# Side-chain replacements in a minibinder against a YdhG-like protein

The target is a YdhG-like domain-containing protein from Sphingobacteriaceae.

Target sequence: MKTDFIEIFQTIRAVLQPYATLGFSNRINSETTYDLWSDKNVVIDGEKRNELYFAAVMIHKGHVGFYYMPVYAEPEMKRIFDPSLLKLLKGKSCFHIKKLDDALLGHIENALAEGYRLYKEKAWV

Starting binder sequence: SFREVNNLIRQMFKLQAAALKPDPDIAELRSMYNELASSLKAVGDPDFESYFANFLDDIQDKYLN

This is the structural model for those sequences.
């Protein structure tokens, strides 16, 4: 069980980093922030876009934020979340992590894999 | 909407990138902070305001006090 926010951040960042080799670009890599974007040119809702947010991890004062755009982009994705991950969702697309065990990390890994599958299916990455 | 969230997140990470520079420009940070806060208010969705509140508080506490 990890409760130190730096350790939680580093653990989640390590899970995110392989996706930078799968078509995503990293724009911020710091002690407190790691993000993943797609630079693919796409049309969404009739608008051209050359950047799409996918996921990130950021240290905040009271938690580690796991930012995960696929749950906003496709609300049906909530059905794939274990209740322990879903209960941490605040607002539309950010999970507030204060404690991280191996089970929760596995749920985050599964969410990332399913989100990547969705983005590939939609040709957003 | 997806467009609104993507644009707000883009503003947040642009501000974060500017704040992480070795010698950040405080006037620039204040301008970007105000723009993001204004964009959140214009959208008017309490879920988005809650979503960004901790980030904005962190920036204000660390750089703009």
């Amino acid at each position: 069980m990890k409760t130190d926010f730096i350790e939680i951040f580093q653990t989640i960042r390590a899970v995110l980093q392989p996706y930078a080799t799968l078509g995503f670009s990293n724009r911020i890599n710091s002690e407190t922030t790691y993000d993943l974007w797609s630079d693919k040119n796409v049309v969404i809702d009739g608008e051209k876009r050359n950047e799409l947010y996918f996921a990130a991890v950021m240290i905040h004062k009271g938690h580690v934020g796991f930012y995960y755009m696929p749950v906003y982009a496709e609300p049906e994705m909530k059905r794939i979340f274990d209740p322990s991950l879903l209960k941490l969702l605040k607002g539309k697309s950010c999970f507030h992590i204060k404690k991280l065990d191996d089970a929760l990390l596995g749920h985050i890994e599964n969410a990332l894999a399913e989100g990547y599958r969705l983005y590939k299916e939609k040709a957003w990455v | 909407s997806f467009r609104e969230v993507n644009n707000l997140i883009r503003q947040m990470f642009k501000l974060q990138a500017a704040a992480l520079k070795p010698d950040p420009d405080i006037a620039e940070l204040r301008s970007m902070y105000n723009e993001l806060a204004s964009s959140l208010k214009a959208v008017g969705d309490p879920d988005f305001e809650s979503y960004f509140a901790n980030f904005l508080d962190d920036i204000q506490d660390k750089y703009l006090n």

Every structure here is a prediction, and every binding outcome is computed from those structures rather than measured.

## 1. I9Y and M12F

Two replacements enlarge side chains on the binder's first helix. Ile9 rests against target Trp37 and Tyr53, and Met12 against target Tyr67. Predicted affinity is about unchanged, so the starting design remains the running best.

Tyr9 contacts target Tyr53 and Tyr67 and hydrogen-bonds to Ser93, while Phe12 meets target Met58 and Tyr67. Nearby, binder Phe13 trades target Ile28 and Thr33 for Tyr67, and binder Gln16 loses its hydrogen bond to Thr33. Gains and losses may cancel, but the pair does not reveal what either replacement does alone.

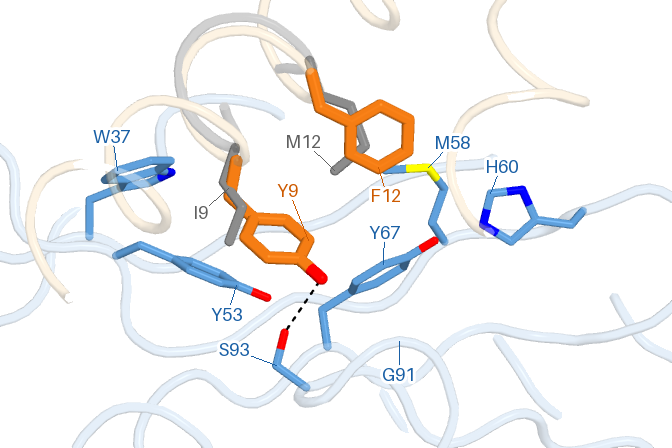
I9Y and M12F near target Trp37, Tyr53, Met58, Tyr67 and Ser93, with old side chains in gray, new ones in orange and target residues in blue. Throughout, dashed lines are the polar contacts of just the one model drawn; the discussion ignores those that don't recur across predictions.

## 2. N7M

Binder Asn7, on the first helix, hydrogen-bonds to target Arg49. Its replacement by methionine is computed to be unfavorable, and Asn7 stays.

The variant has no reliable bound arrangement from which to read contacts. A plausible cause is that methionine's thioether is a much poorer partner for arginine than asparagine's amide oxygen.

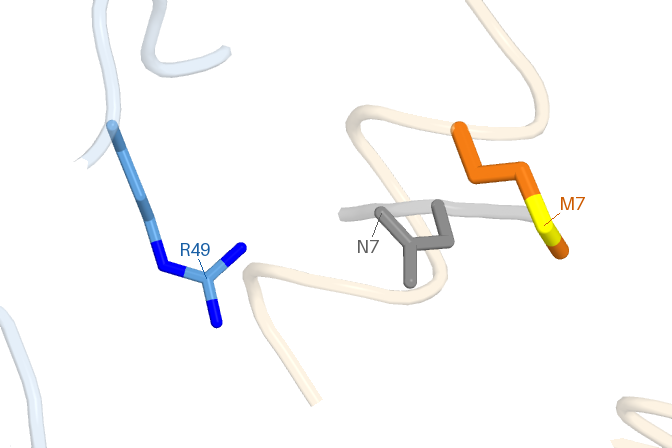
N7M beside target Arg49.

## 3. Q16Y

Farther along the first helix, tyrosine replaces Gln16, which lies against target Ile28, Thr33 and Met58 and hydrogen-bonds to Thr33. Predicted affinity falls, and the variant is set aside.

The binder cannot be placed with confidence, so the new contacts are unknown. A rigid ring may be too bulky for a site where slender glutamine supplies both packing and a polar tip.

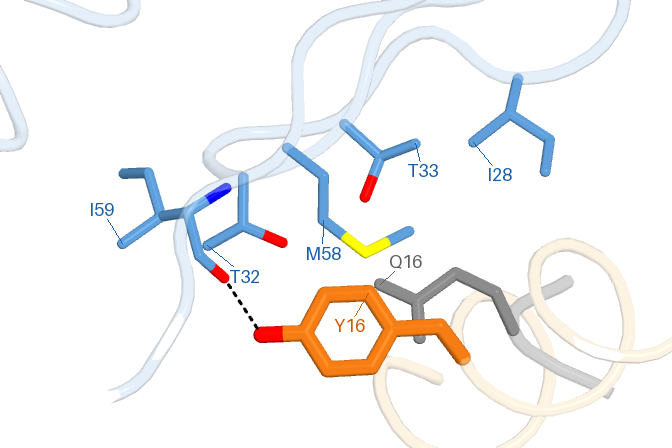
Q16Y with target Ile28, Thr32, Thr33, Met58 and Ile59.

## 4. I9L

Binder Ile9, which touches target Trp37 and Tyr53, becomes its isomer leucine. The replacement is computed to be roughly neutral and is not carried forward.

Leu9 keeps Tyr53 but loses Trp37. On the third helix, binder Asn54 loses its contact with target His63, and binder Asp58 its hydrogen bond to target His60. These losses barely register in the outcome, which suggests that either aliphatic shape serves about equally.

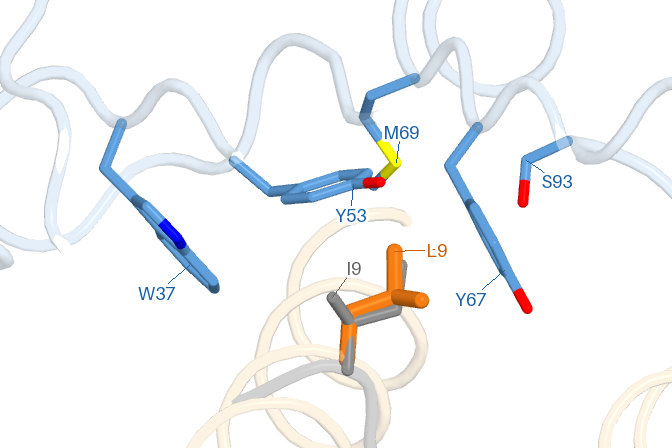
I9L among target Trp37, Tyr53, Tyr67, Met69 and Ser93.

## 5. R3N

Near the start of the first helix, asparagine replaces Arg3. The arginine forms a salt bridge with target Glu47 and also lies against target Arg49, a like charge. Predicted affinity rises, and R3N enters the running best.

Asn3 touches target Ile44 and hydrogen-bonds to its backbone. That bond and the relief of charge repulsion probably outweigh the lost salt bridge, along with the packing that binder Arg10 and Phe48 give up against target Glu51 and Lys92. A salt bridge has to be judged together with the charges around it.

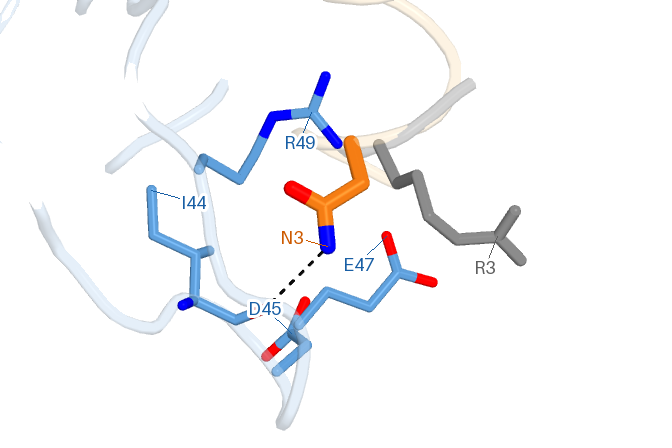
R3N with target Ile44, Asp45, Glu47 and Arg49.

## 6. Y51T

Tyr51, on the binder's third helix, contacts target Tyr67, Ser93 and Cys94 and hydrogen-bonds to Ser93. Shrinking it to threonine is computed to be favorable, and Y51T joins R3N in the running best.

Thr51 gives up those contacts for a hydrogen bond to the backbone of target Lys92, and binder Phe48 regains its packing on that lysine. The shorter side chain may let the helix settle more comfortably against this target loop.

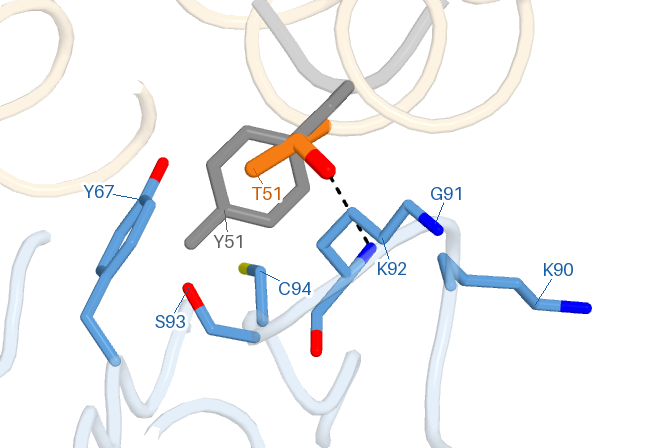
Y51T beside target Tyr67 and the stretch from Lys90 to Cys94.

## 7. N6Y and F48W

On the first helix, tyrosine replaces Asn6, which hydrogen-bonds to the target backbone at Glu51 and Tyr53. On the third, tryptophan replaces Phe48, which leans on target Tyr72 and Lys92. Together they lower predicted affinity, and neither is kept.

Tyr6 touches target Trp37, Arg49, Glu51, Leu52 and Tyr53 and hydrogen-bonds to Glu51, but the paired backbone bonds are gone. Trp48 keeps the same partners. Binder Phe2, Val5 and Ile9 lose target Trp124, Met69 and Trp37, respectively. The added bulk may disturb a close fit, although neither replacement can be blamed alone.

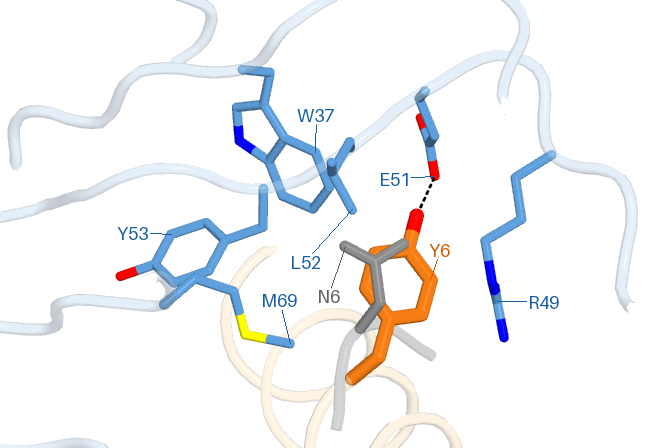
N6Y with target Trp37, Arg49, Glu51, Leu52, Tyr53 and Met69.

## 8. I9Y

Tyrosine again replaces binder Ile9, the neighbor of target Trp37 and Tyr53, this time as a single replacement. Predicted affinity rises, and the running best takes on I9Y.

The ring lies against target Tyr53, Tyr67 and Met69, with a hydrogen bond to Ser93. Tyrosine seems suited to a largely aromatic patch with a polar edge. In variant 1, its benefit may have been offset by M12F, or limited because binder Tyr51 already engaged Ser93. The comparison cannot separate these explanations.

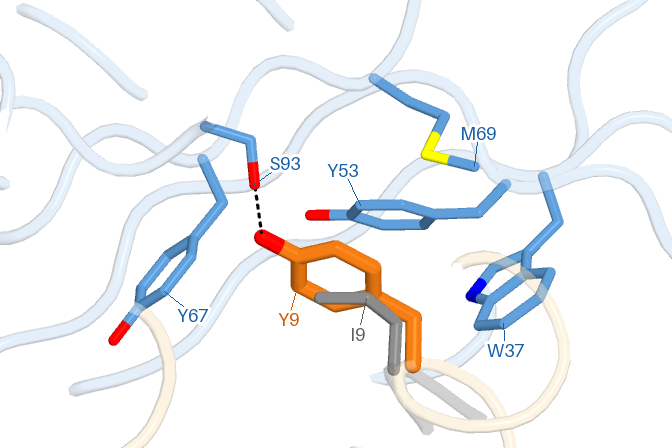
I9Y among target Trp37, Tyr53, Tyr67, Met69 and Ser93.

## 9. M12L

In the running best, binder Met12 spans target Met58 and Tyr67. With leucine in its place, predicted affinity falls, so methionine stays.

Leu12 only grazes Met58 and no longer reaches Tyr67. Binder Asp58 also loses its packing on target His60 and its hydrogen bond to the backbone of target Lys61. The site appears to need methionine's reach and flexibility, which branched leucine lacks despite its similar volume.

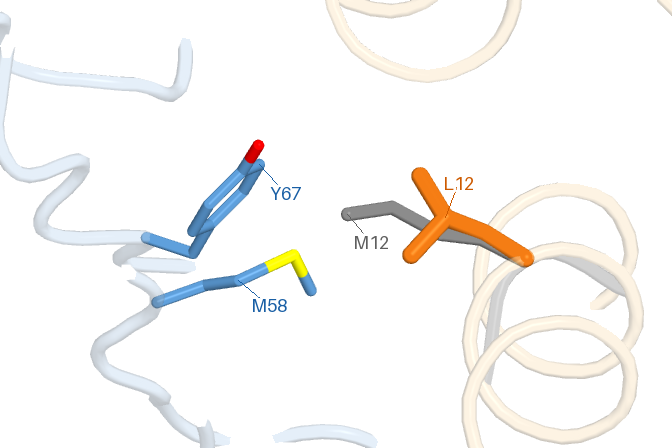
M12L with target Met58 and Tyr67.

## 10. N54S

Serine replaces Asn54, a third-helix residue in contact with target His63. The change is computed to be favorable, and this variant becomes the running best.

Ser54 touches target His60 instead. A smaller polar side chain may fit better beside these histidines, but the exchange of contacts does not by itself explain the gain.

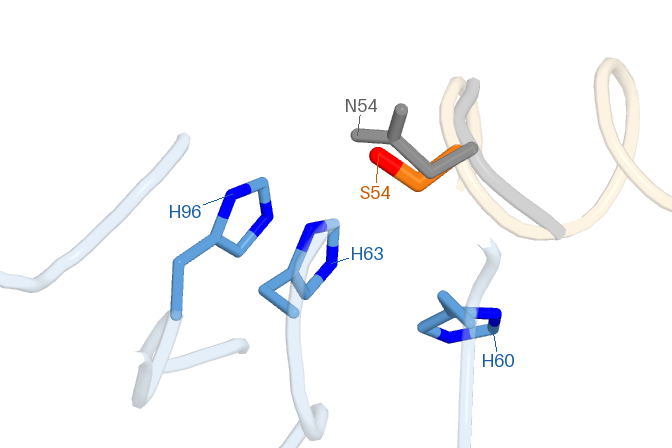
N54S near target His60, His63 and His96.

## 11. V5L

Binder Val5, which sits against Met69 and Tyr72 in a target helix, grows into leucine. Predicted affinity holds about level, and the running best keeps valine.

Leu5 has the same partners. The backbone of binder Ser1 gains a hydrogen bond to target Tyr72, binder Phe2 exchanges Tyr72 for target Leu52, and binder Asp47 forms a salt bridge with target Lys92. There is apparently room for a larger side chain, though these rearrangements bring no clear benefit.

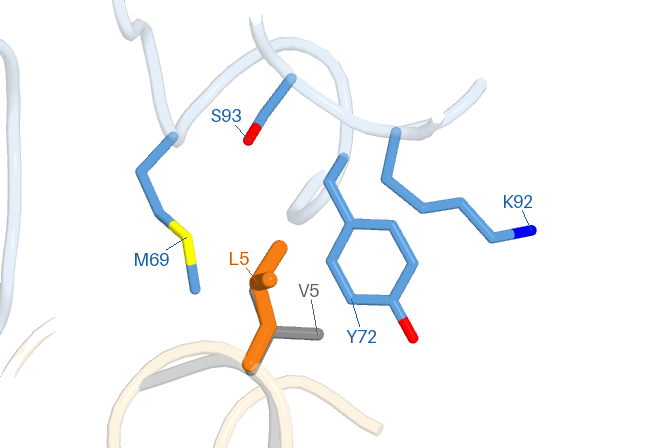
V5L with target Met69, Tyr72, Lys92 and Ser93.

## 12. V5M and F48I

Methionine replaces binder Val5, and isoleucine replaces binder Phe48. Both old residues touch target Tyr72, and Val5 also touches Met69. The pair raises predicted affinity, and both replacements are carried forward.

Met5 retains Met69 and Tyr72, while Ile48 rests on target Lys92. Binder Asp47 gains a backbone-to-backbone hydrogen bond with that lysine. Binder Ser1 and Phe2 change contacts just as they do with V5L, so those shifts alone are unlikely to explain the rise. A longer residue at position 5 and a smaller one at 48 may share the space better, but their separate effects are unknown.

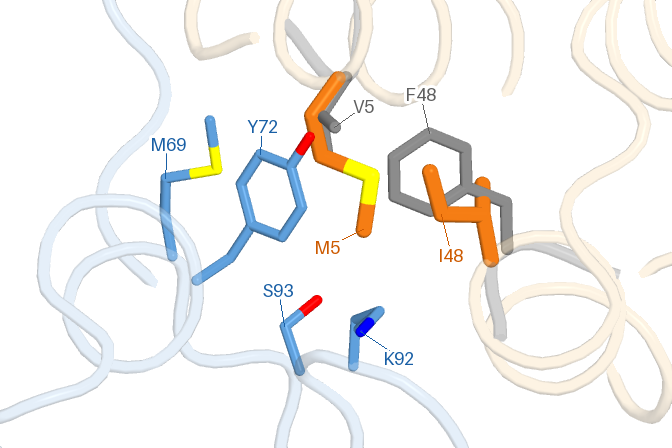
V5M and F48I with target Met69, Tyr72, Lys92 and Ser93.

## 13. F13L

Phe13, on the binder's first helix, covers a broad patch of target strands: Ile28, Thr33, Asp35, Trp37, Tyr53, Ala56 and Met58. Replacing it with leucine makes little difference to predicted affinity, and Phe13 is retained.

Leu13 still reaches Ile28, Asp35, Trp37 and Tyr53 but loses the rest, and binder Met12 loses target Met58. A smaller hydrophobic residue seems to cover enough of the patch.

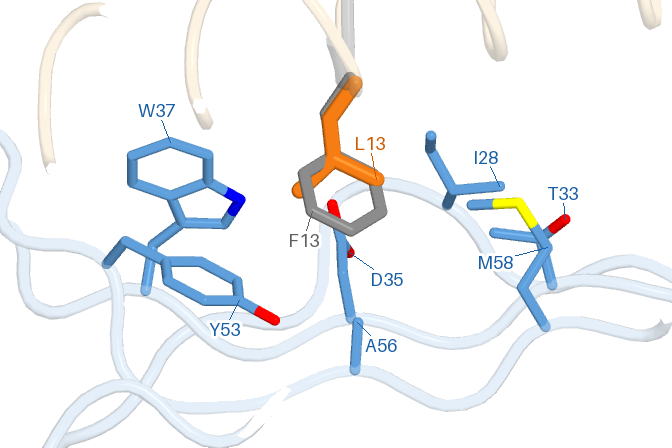
F13L against target Ile28, Thr33, Asp35, Trp37, Tyr53, Ala56 and Met58.

## 14. F13E and L20K

Glutamate replaces binder Phe13 on that same patch. Lysine replaces Leu20, farther along the first helix, which only brushes target Ile28, Ser30, Thr32 and Thr33. The combination is computed to be unfavorable and is dropped.

Glu13 contacts target Arg27, Ile28 and Trp37, while Lys20 scarcely reaches target Asn29. Among other shifts, binder Met12 loses target Tyr67, and binder Gln16 its hydrogen bond to Thr33. The likely cost is a carboxylate on a mostly nonpolar surface near target Asp35. This fits the tolerance of leucine at position 13, although L20K may also contribute.

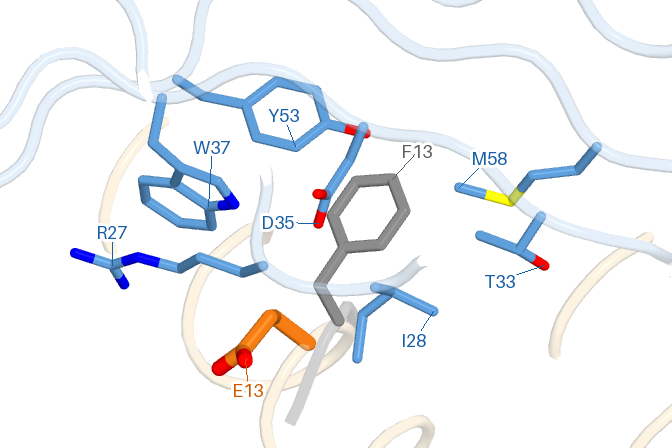
F13E with target Arg27, Ile28, Thr33, Asp35, Trp37, Tyr53 and Met58.

## 15. K62R

Arginine replaces Lys62, which lies late in the binder's third helix and makes no lasting contact with the target. Predicted affinity barely moves, and the running best stands.

Arg62 finds no consistent partner either. Conserving the charge away from the interface presumably changes little for the target.

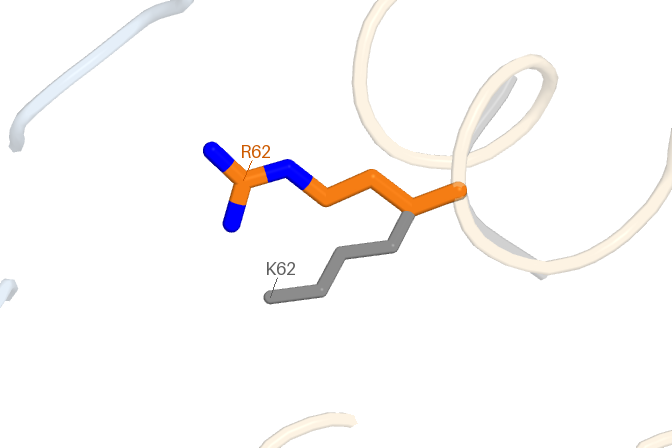
K62R, with no target residue near enough to be drawn.

## 16. N3H

Binder Asn3 now touches target Ile44 and Arg49 and hydrogen-bonds to the Ile44 backbone. Histidine in its place is computed to be about equivalent, so asparagine stays.

His3 preserves those interactions, adding contact with target Glu47 and a hydrogen bond to Arg49. The similar outcome suggests that what matters is shared by both residues: the backbone bond and, if histidine is neutral, the absence of positive charge.

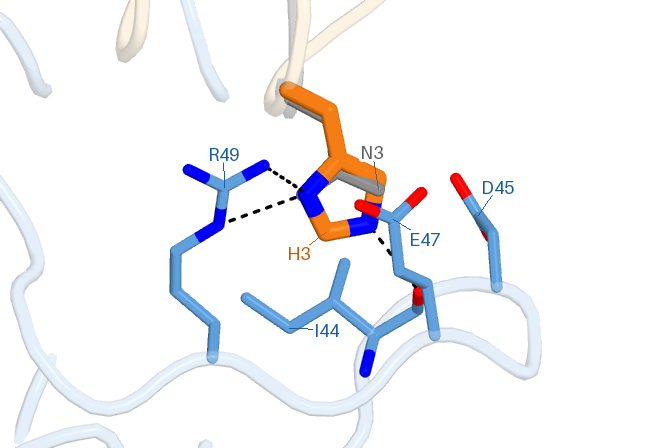
N3H with target Ile44, Asp45, Glu47 and Arg49.

## The resulting design and the target's preferences

The best design overall is variant 12, carrying R3N, V5M, I9Y, F48I, Y51T and N54S. Its predicted affinity is far higher than that of the start, and its interface is modelled with confidence.

Final binder sequence: SFNEMNNLYRQMFKLQAAALKPDPDIAELRSMYNELASSLKAVGDPDIESTFASFLDDIQDKYLN

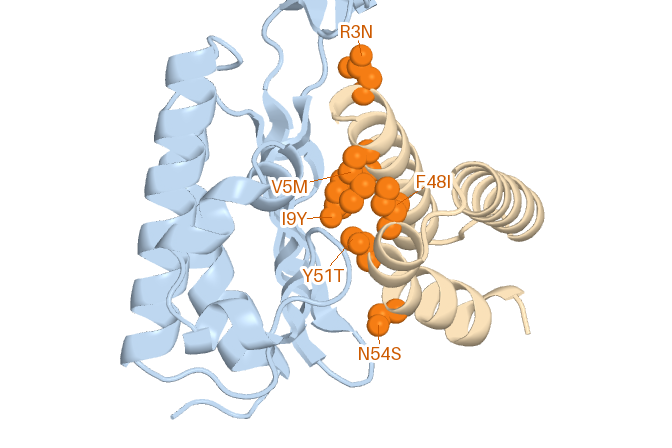
The whole final complex, with the target in pale blue, the binder in pale orange and the side chains that differ from the start as orange spheres.

The predictions favor a first helix that presents a hydrophobic face with well-placed polar groups. Binder Phe2 and Met5 cover the area around target Met69, and Tyr9 pairs aromatic packing with a hydrogen bond to target Ser93. Position 12 does better with methionine than leucine, while position 13 accepts phenylalanine or leucine. Asparagine or histidine at position 3, together with Asn6, Asn7 and Gln16, supplies hydrogen bonds, and Arg10 pairs with target Glu51.

On the third helix, the predictions favor small polar residues: threonine at 51 against the target's Lys92 loop, and serine at 54 beside target His60, which binder Phe55 and Asp58 also engage. Isoleucine at 48 is favored in combination with methionine at 5.

The predictions argue against arginine at binder position 3, close to target Arg49, and against trading the amides at 7 and 16 for methionine and tyrosine. Less certainly, because the evidence comes from paired replacements, they also disfavor extra aromatic bulk at 6 and 48 and a negative charge at 13.